The patch of target that this antibody covers is mostly greasy. A short helix, the faces of several strands and the loops between them meet there, with a few charged and polar side chains set among the hydrophobic ones. The target is a DUF2505 domain-containing protein from Mycobacterium, and the sequence shown may be only one domain of it. The binder is an antibody Fv, a heavy-chain variable domain paired with a light-chain one. All structures and binding effects described here are computed, not measured, and may be mistaken.

Target sequence: MSRSFDVLTESPASVEQIHAAFGREDYWLARIAAGAAETTLDSLDADADGTVIVRTTQRLGRQILPGPVAKFVPGEVKIVQTETWRPDGQRQVRGRVSVSASGGLGSGHAETWLAPTNGSGSQLRAVLQV

Starting binder: VH: EVQLQQSGAEIVRSGASVKLSCAASGFGLIILGMHWVKQRPEQGLEWIGWIIPQLGVTAYAPKFQGKATMTADTSSNTAYLQLSRLTSEDTAVYFCNGIVYVPGVGLQNYWGQGTTLTVSS VL: DVLMTQTPLSLPVSLGDQASISCRSSQSLLDSNGNTYLEWYLQKPGQSPKLLIYKVSNRASGVPDRFSGSGSGTDFTLKISRVEAEDLGVYYCFQNTGDLGTFGGGTKLEIK

Predicted structure:
Amino acid sequence: MSRSFDVLTESPASVEQIHAAFGREDYWLARIAAGAAETTLDSLDADADGTVIVRTTQRLGRQILPGPVAKFVPGEVKIVQTETWRPDGQRQVRGRVSVSASGGLGSGHAETWLAPTNGSGSQLRAVLQV
Amino acid sequence: EVQLQQSGAEIVRSGASVKLSCAASGFGLIILGMHWVKQRPEQGLEWIGWIIPQLGVTAYAPKFQGKATMTADTSSNTAYLQLSRLTSEDTAVYFCNGIVYVPGVGLQNYWGQGTTLTVSS
Amino acid sequence: DVLMTQTPLSLPVSLGDQASISCRSSQSLLDSNGNTYLEWYLQKPGQSPKLLIYKVSNRASGVPDRFSGSGSGTDFTLKISRVEAEDLGVYYCFQNTGDLGTFGGGTKLEIK
């Protein structure tokens, strides 16, 4: 079992600006539109305490699936992804990304952190867990 | 960076068995499928079979039926290839090829680095 | 078993040339849902194979647009519009439209 930071991304936007964007539906719709096809926004729930829970479903139709999977899993494979972002003390937002695949094909998760940089910007870190 | 890591080179006597591994270390949240591929020196790629780890469903090329056994441990994201009653014809490099869903990235096709198996008499 | 026949076995080229590699199957690779699971791989010397093209004509992530795949039924082609040194190696077609996968015999792309 190992744990590491696999992705580090910086932004000139502050943690507050990015966290505020997470509460907006138009942010997620734009993010989905920029990504792979066949993804829908299932729900977005933003609490007064700053917690955001967003759920998306990506459909891996038979056209996209590898041949073995398409043969033995009837219908399309759906990947349901839930992102939870919660303020974690001052100036930091802790995230968790959970995924599950339909047809009994498995699940997983990752932990993420949105934190300030030395300047006025922010950085996003992610750890994939096995 | 995360990739498929295969077990190290093996030198094994004729008639024995060996179990090779292929692990998605550091990522690989969902392995949708895994192929195993053999390549003897100066020869092409030869398909052994595939496994869907979460379902345990397999298919083998006829040549490898009874020779190869594919299994997986989904809790460790590791696939295994066991080869039995080894002969000199089993001397080859063995690759794993995984179809992996990675959160934030999507569906990826990864290959392991290959494991060299040498069967001695 | 579906047999996959690649031609040519060796394809000598000059850098900048167009290259064309053929793959023919012993039976149609069109499944009942209209899909064809035909892939192209490149194996450079001393390396693992890498996916270039999936489902006949779709380039894998990071594959340059000088690579293109085409074909249907039993006849498939990989084209490289302008060969570069990094393209040298052995190309394999692979099918898994049925239960069993099959590689072609390979085509070595090499400098004339």

Residues are numbered sequentially along each chain. In the starting model, the heavy chain did most of the work. Its Ile30 lay against the strands around target Val99 and Gly106, Trp50, Ile52 and Val57 covered the helix from Pro68 to Phe72, and Tyr101 reached Gln58, Ile79 and Val99. The light chain added Tyr37 and Lys55 near the loop at Arg62 and Gln63. Each mutant below was built on the template, meaning the best design up to that point.

The first mutation was heavy-chain Leu29Ser, in CDR-H1, where the leucine had packed against target His109. The Leu29Ser variant was predicted to bind the target about as well as the template, which stayed unchanged. Ser29 made no lasting contact of its own, while heavy-chain Phe27 picked up Ala110 and Tyr101 picked up Gln58. Those small gains may have offset the lost leucine contact.

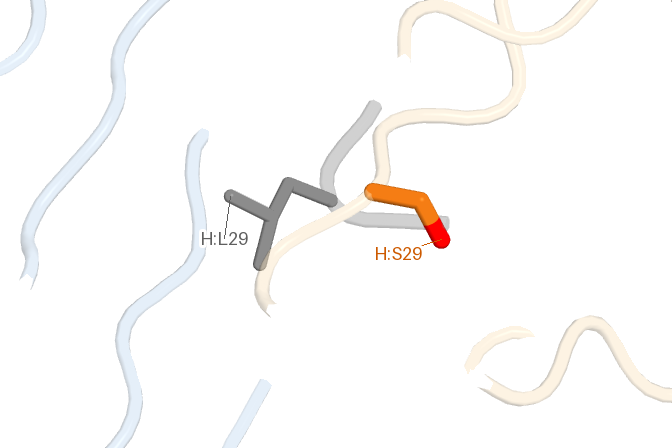
Close-up of heavy-chain Leu29Ser, old side chain gray and new one orange, with the old binder laid onto the new pose and no target residue (blue in these views) close enough to be drawn. In every panel, a dashed line is a polar contact in that particular model; some don't hold up in repeat predictions, and the text doesn't count them.

Next came heavy-chain Val57Lys in CDR-H2. Val57 had rested on target Phe72, an aromatic residue on the helix. Here Val57Lys was predicted to raise binding, and it was carried into the template. Lys57 still packed on Phe72. A likely reason is that lysine's long hydrocarbon chain can cover the ring while its charged end stays in water, though the contact list alone doesn't prove it.

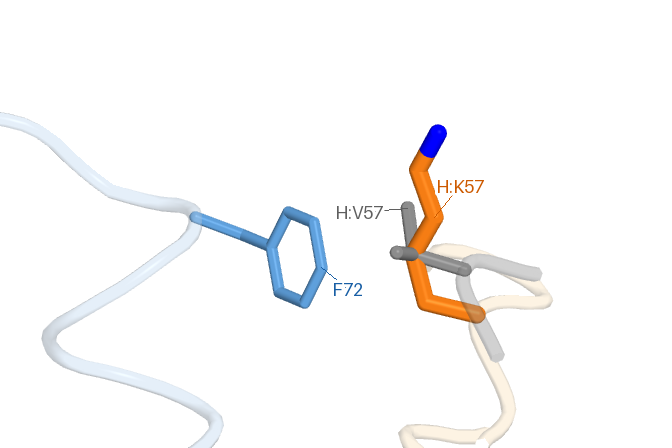
Close-up of heavy-chain Val57Lys beside target Phe72.

The following mutant joined two heavy-chain mutations, Gln54Val + Ile99Phe. Gln54, in CDR-H2, had packed on target Leu105 and Gly106, and Ile99, in CDR-H3, on Pro66. Together they left the binder's predicted hold on the target looser than the template's, and neither was kept. Val54 and Phe99 touched the same target residues as before, so the contacts don't explain the loss, and the pairing hides which mutation was responsible.

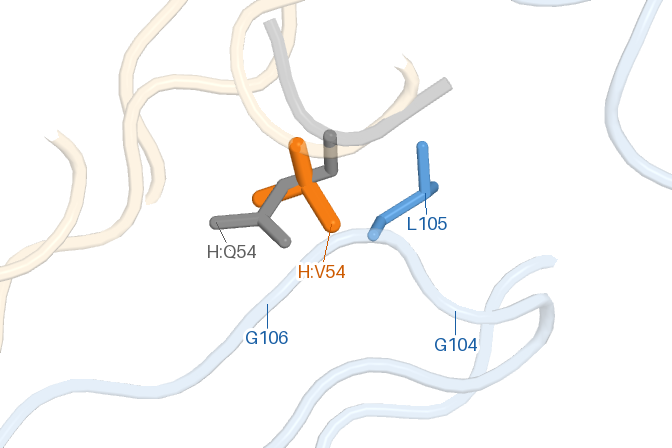
Close-up of heavy-chain Gln54Val with target Gly104, Leu105 and Gly106.

Heavy-chain Tyr101Leu changed the middle of CDR-H3. Tyr101 had hydrogen-bonded to target Gln58 and packed on Ile79 and Val99. The predicted outcome was no real change in affinity, so the tyrosine stayed. Leu101 gave up the hydrogen bond but kept both hydrophobic contacts. Elsewhere, the backbone of heavy-chain Gly104 hydrogen-bonded to Gln81 and light-chain Asn33 packed on Arg62, while Ile30 let go of Val99. The greasy contacts that remained probably helped leucine hold its own.

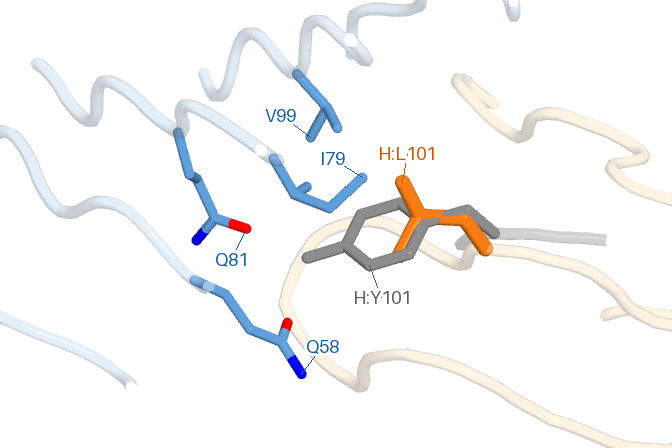
Close-up of heavy-chain Tyr101Leu with target Gln58, Ile79, Gln81 and Val99.

Attention then moved to the light chain with Asn96Asp, in CDR-L3, where the asparagine had packed on target Pro68. The Asn96Asp variant was predicted to bind the target better, and it joined the template. Yet Asp96 made only slight contact with Gly67 and Pro68, so its direct contacts don't account for the gain. The mutation did add a negative charge in the neighborhood of target Lys71, and attraction over a distance is one possibility.

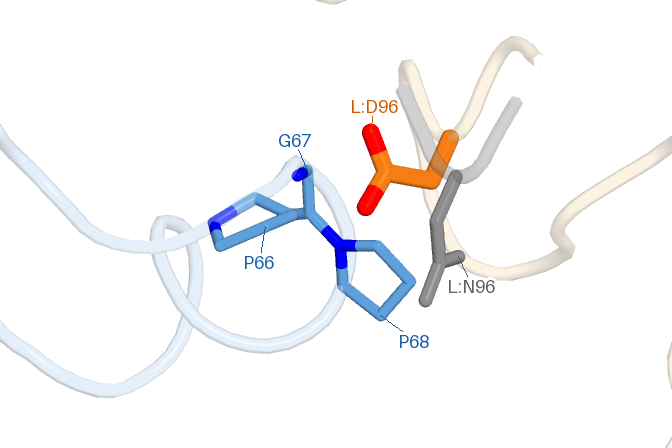
Close-up of light-chain Asn96Asp with target Pro66, Gly67 and Pro68.

The next mutant paired heavy-chain Gln54Asn with light-chain Asn35Leu. Gln54 again lay on target Leu105 and Gly106, while Asn35, in CDR-L1, had no steady contact. Here Gln54Asn + Asn35Leu was predicted to raise binding, and both mutations were carried forward. The side chain of Asn54 hydrogen-bonded to the backbone of Leu105 and kept the old packing, and Leu35 settled on Arg62 and Gln63. Heavy-chain Leu55 also reached Gly104, and light-chain Lys55 hydrogen-bonded to the backbone of Leu65. Both new side chains gained contacts, so the credit can't be divided.

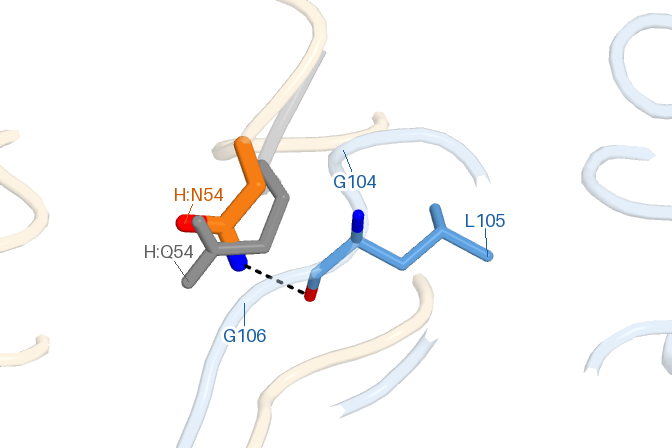
Close-up of heavy-chain Gln54Asn with target Gly104, Leu105 and Gly106.

Two CDR-H1 mutations followed in one mutant, heavy-chain Gly26Ser + Ile30Arg. Gly26 had only brushed target Val127 and Leu128, whereas Ile30 packed on Val99, Gly106 and Ser107. The pair left the predicted hold on the target far looser than the template's, and it was dropped. Arg30 hydrogen-bonded to the backbone of Ser107 but lost the isoleucine's packing, while Ser26 grazed Phe5 and neighboring Ser25 packed on it. A charged side chain probably fitted poorly where a greasy one had been, although Gly26Ser may have contributed.

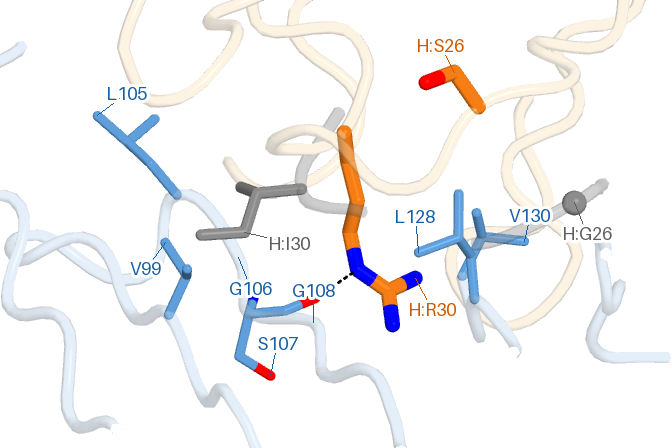
Close-up of heavy-chain Ile30Arg and Gly26Ser with target Val99, Leu105, Gly106, Ser107, Gly108, Leu128 and Val130.

Heavy-chain Leu55Pro + Tyr101Pro put prolines into CDR-H2 and CDR-H3. Leu55 had packed on target Gly104 and Leu105. Tyr101 had hydrogen-bonded to Gln58 and packed on Leu60 and Ile79. The predicted outcome was a loss of affinity, and the template stood. Pro55 scarcely met Gly104, and Pro101 kept only Ile79. The whole pose shifted too: Ile30 moved from Gly106 toward Ser100 and Ala101, Ile52 lost Pro68 and Val69, and the backbone of Gly104 bonded to that of Gly35. The smaller prolines probably covered less of the surface, but their effects can't be separated.

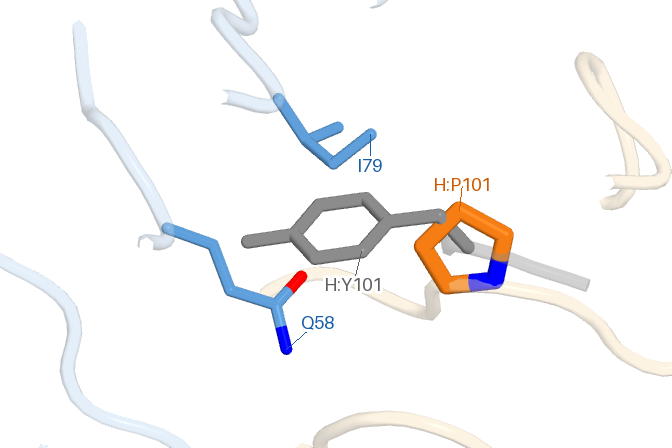
Close-up of heavy-chain Tyr101Pro, the old binder laid onto the new pose, with target Gln58 and Ile79.

Heavy-chain Gly28Thr + Leu107Val came next. In CDR-H1, Gly28 had shared a backbone-to-backbone hydrogen bond with target His109. In CDR-H3, Leu107 had packed on Leu60 and Ile64. The Gly28Thr + Leu107Val variant was predicted to bind the target about as well as the template, which was left alone. Thr28 had no steady contact, but Val107 still covered both Leu60 and Ile64, as might be expected when one hydrophobic side chain replaces another.

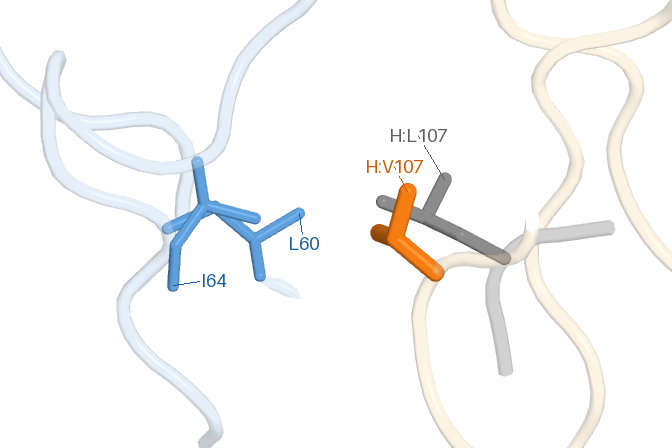
Close-up of heavy-chain Leu107Val with target Leu60 and Ile64.

Another CDR-H1 pair was heavy-chain Gly26Ala + Ile30Val, at the spots where Gly26 skimmed target Val127 and Leu128 and Ile30 packed on Val99, Gly106 and Ser107. Here the two mutations were predicted to keep binding steady, and the template didn't change. Val30 held Gly106 and Ser107 but not Val99, and Ala26 packed on Leu128. Phe27 swapped Ala126 for Val130 and a backbone-to-backbone hydrogen bond with Gln129, Val2 reached Phe5, and Ile52 lost Val69. Valine is smaller than isoleucine but just as greasy, which probably suited this spot.

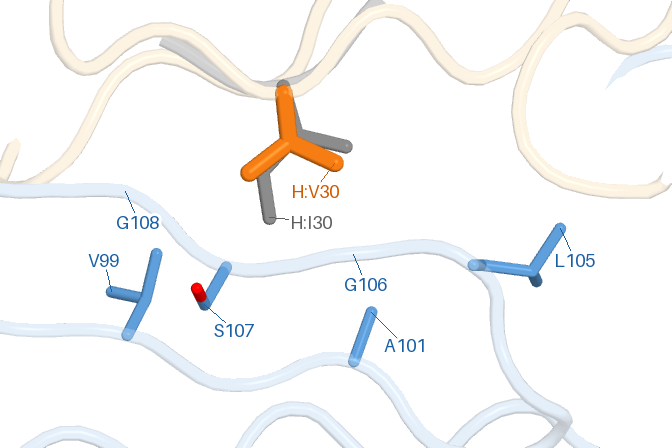
Close-up of heavy-chain Ile30Val with target Val99, Ala101, Leu105, Gly106, Ser107 and Gly108.

Heavy-chain Tyr101Lys tested a positive charge where Tyr101 hydrogen-bonded to target Gln58 and packed on Leu60 and Ile79. It left the predicted hold on the target looser than before, and it was not kept. Lys101 retained the hydrogen bond and packed on Gln58 and Ile79, but Leu60 was lost, as was light-chain Asn33's contact with Arg62. Since the hydrogen bond survived, the likelier problem was a charged chain replacing an aromatic one beside hydrophobic residues.

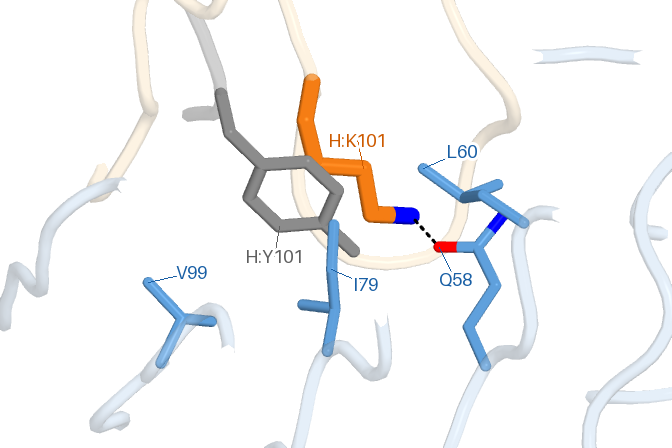
Close-up of heavy-chain Tyr101Lys with target Gln58, Leu60, Ile79 and Val99.

The same lysine appeared again in heavy-chain His35Tyr + Tyr101Lys. His35, in CDR-H1, had no steady target contact, and Tyr101 had the contacts just described. The predicted outcome was a large loss of affinity, so the template stayed. Tyr35 packed on Pro68 and Lys101 kept Gln58 and Ile79, but Leu107 lost Ile64 and light-chain Asn33 lost Arg62. Tyr101Lys alone had fared less badly on the same template, which suggests that His35Tyr added harm despite its new contact, perhaps through its extra bulk.

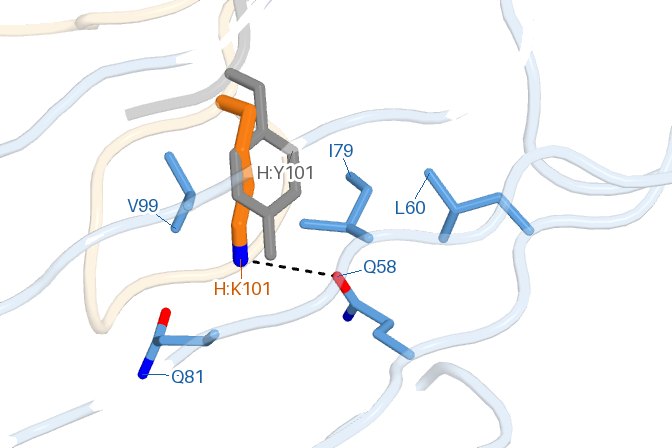
Close-up of heavy-chain Tyr101Lys from the mutant that also carried His35Tyr, with target Gln58, Leu60, Ile79, Gln81 and Val99.

Heavy-chain Ile30Gln then changed position 30 by itself, where the isoleucine packed on target Val99, Gly106 and Ser107. The Ile30Gln variant was predicted to bind the target much worse, and it was set aside. Gln30 hydrogen-bonded to the backbone of Ser107 but lost the packing. Ser25 gained Phe5, Leu29 gained Val99 and Asn77 gained Val130, while Ile52 lost Val69 and Tyr101 lost Leu60. One hydrogen bond apparently didn't repay the loss of a greasy side chain.

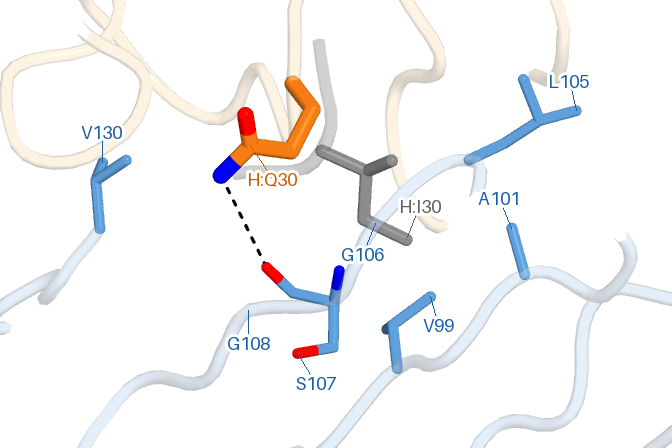
Close-up of heavy-chain Ile30Gln with target Val99, Ala101, Leu105, Gly106, Ser107, Gly108 and Val130.

Heavy-chain Tyr101Arg returned to CDR-H3, again replacing the tyrosine's hydrogen bond to target Gln58 and its packing on Leu60 and Ile79. Here Tyr101Arg was predicted to lower binding, and the tyrosine remained. Arg101 hydrogen-bonded to both Gln58 and Gln81 and packed on Ile79, but lost Leu60. Ile30 gained Ile79 and Ala101 and lost Ser107, Pro103 lost Val99, and light-chain Asn33 lost Arg62. As with lysine, a charge among hydrophobic neighbors is the probable cost.

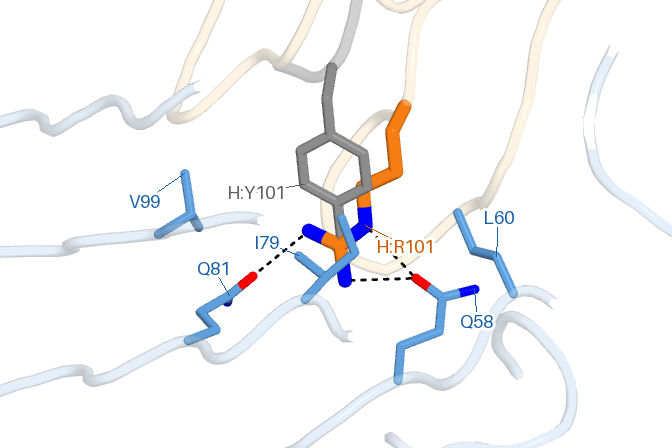
Close-up of heavy-chain Tyr101Arg with target Gln58, Leu60, Ile79, Gln81 and Val99.

The last mutant combined heavy-chain Gly104Asp, in CDR-H3, with light-chain Asn33Tyr, in CDR-L1. Gly104 had barely met target Gln81, and Asn33 had packed on Arg62. The pair left the predicted hold on the target tighter than the template's, and both mutations were kept. Asp104 formed a salt bridge with Arg31 and a hydrogen bond to Gln81, though it also sat near the like charge of Glu83. Tyr33 still packed on Arg62. The backbones of light-chain Asp96 and Gly98 now hydrogen-bonded to Lys71, while heavy-chain Leu32 lost Leu105. The salt bridge is a plausible source of the gain, but Tyr33 may share it.

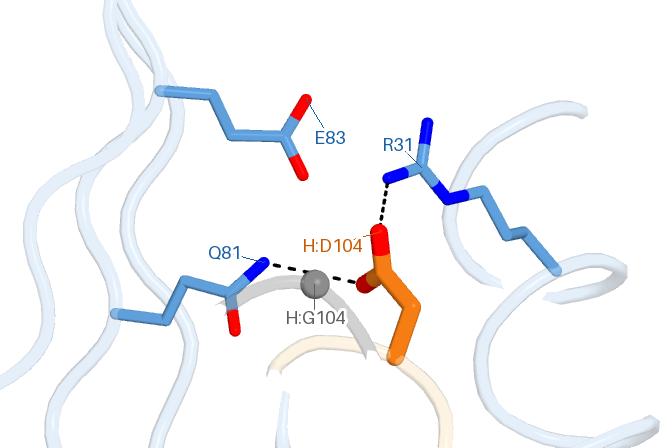
Close-up of heavy-chain Gly104Asp with target Arg31, Gln81 and Glu83.

That mutant was the best design overall, with a large predicted improvement over the start. It carries heavy-chain Gln54Asn, Val57Lys and Gly104Asp, and light-chain Asn33Tyr, Asn35Leu and Asn96Asp.

Final binder: VH: EVQLQQSGAEIVRSGASVKLSCAASGFGLIILGMHWVKQRPEQGLEWIGWIIPNLGKTAYAPKFQGKATMTADTSSNTAYLQLSRLTSEDTAVYFCNGIVYVPDVGLQNYWGQGTTLTVSS VL: DVLMTQTPLSLPVSLGDQASISCRSSQSLLDSYGLTYLEWYLQKPGQSPKLLIYKVSNRASGVPDRFSGSGSGTDFTLKISRVEAEDLGVYYCFQDTGDLGTFGGGTKLEIK

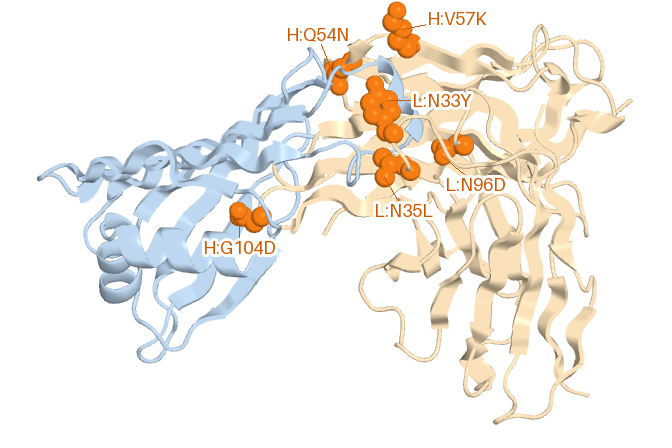
The whole final complex, target pale blue and binder pale orange, with the side chains that differ from the start shown as orange spheres.

For this target, the predictions favor a greasy heavy-chain core with polar and charged groups placed around it. Position 30 needs a hydrophobic side chain against Val99, Gly106 and Ser107: valine was tolerated alongside Gly26Ala, glutamine alone was very costly, and arginine was too in its pair. At position 101, tyrosine is the safest choice. Leucine roughly matched it on an earlier template, but lysine and arginine each weakened predicted binding even while keeping the bond to Gln58.

Over Phe72, lysine at heavy-chain position 57 is favored, and so is aspartate at light-chain position 96, each supported by a mutant of its own. Asparagine at heavy-chain position 54, bonded to the backbone of Leu105, and leucine at light-chain position 35, resting on Arg62 and Gln63, look good as a pair. So do aspartate at heavy-chain position 104, facing Arg31 and Gln81, and tyrosine at light-chain position 33, on Arg62. Heavy-chain position 29 seems forgiving, and valine can probably stand in for leucine at 107. What to avoid is charge or polarity buried at position 30, positive charge at 101, and, more tentatively, tyrosine at heavy-chain position 35 and prolines at 55 and 101.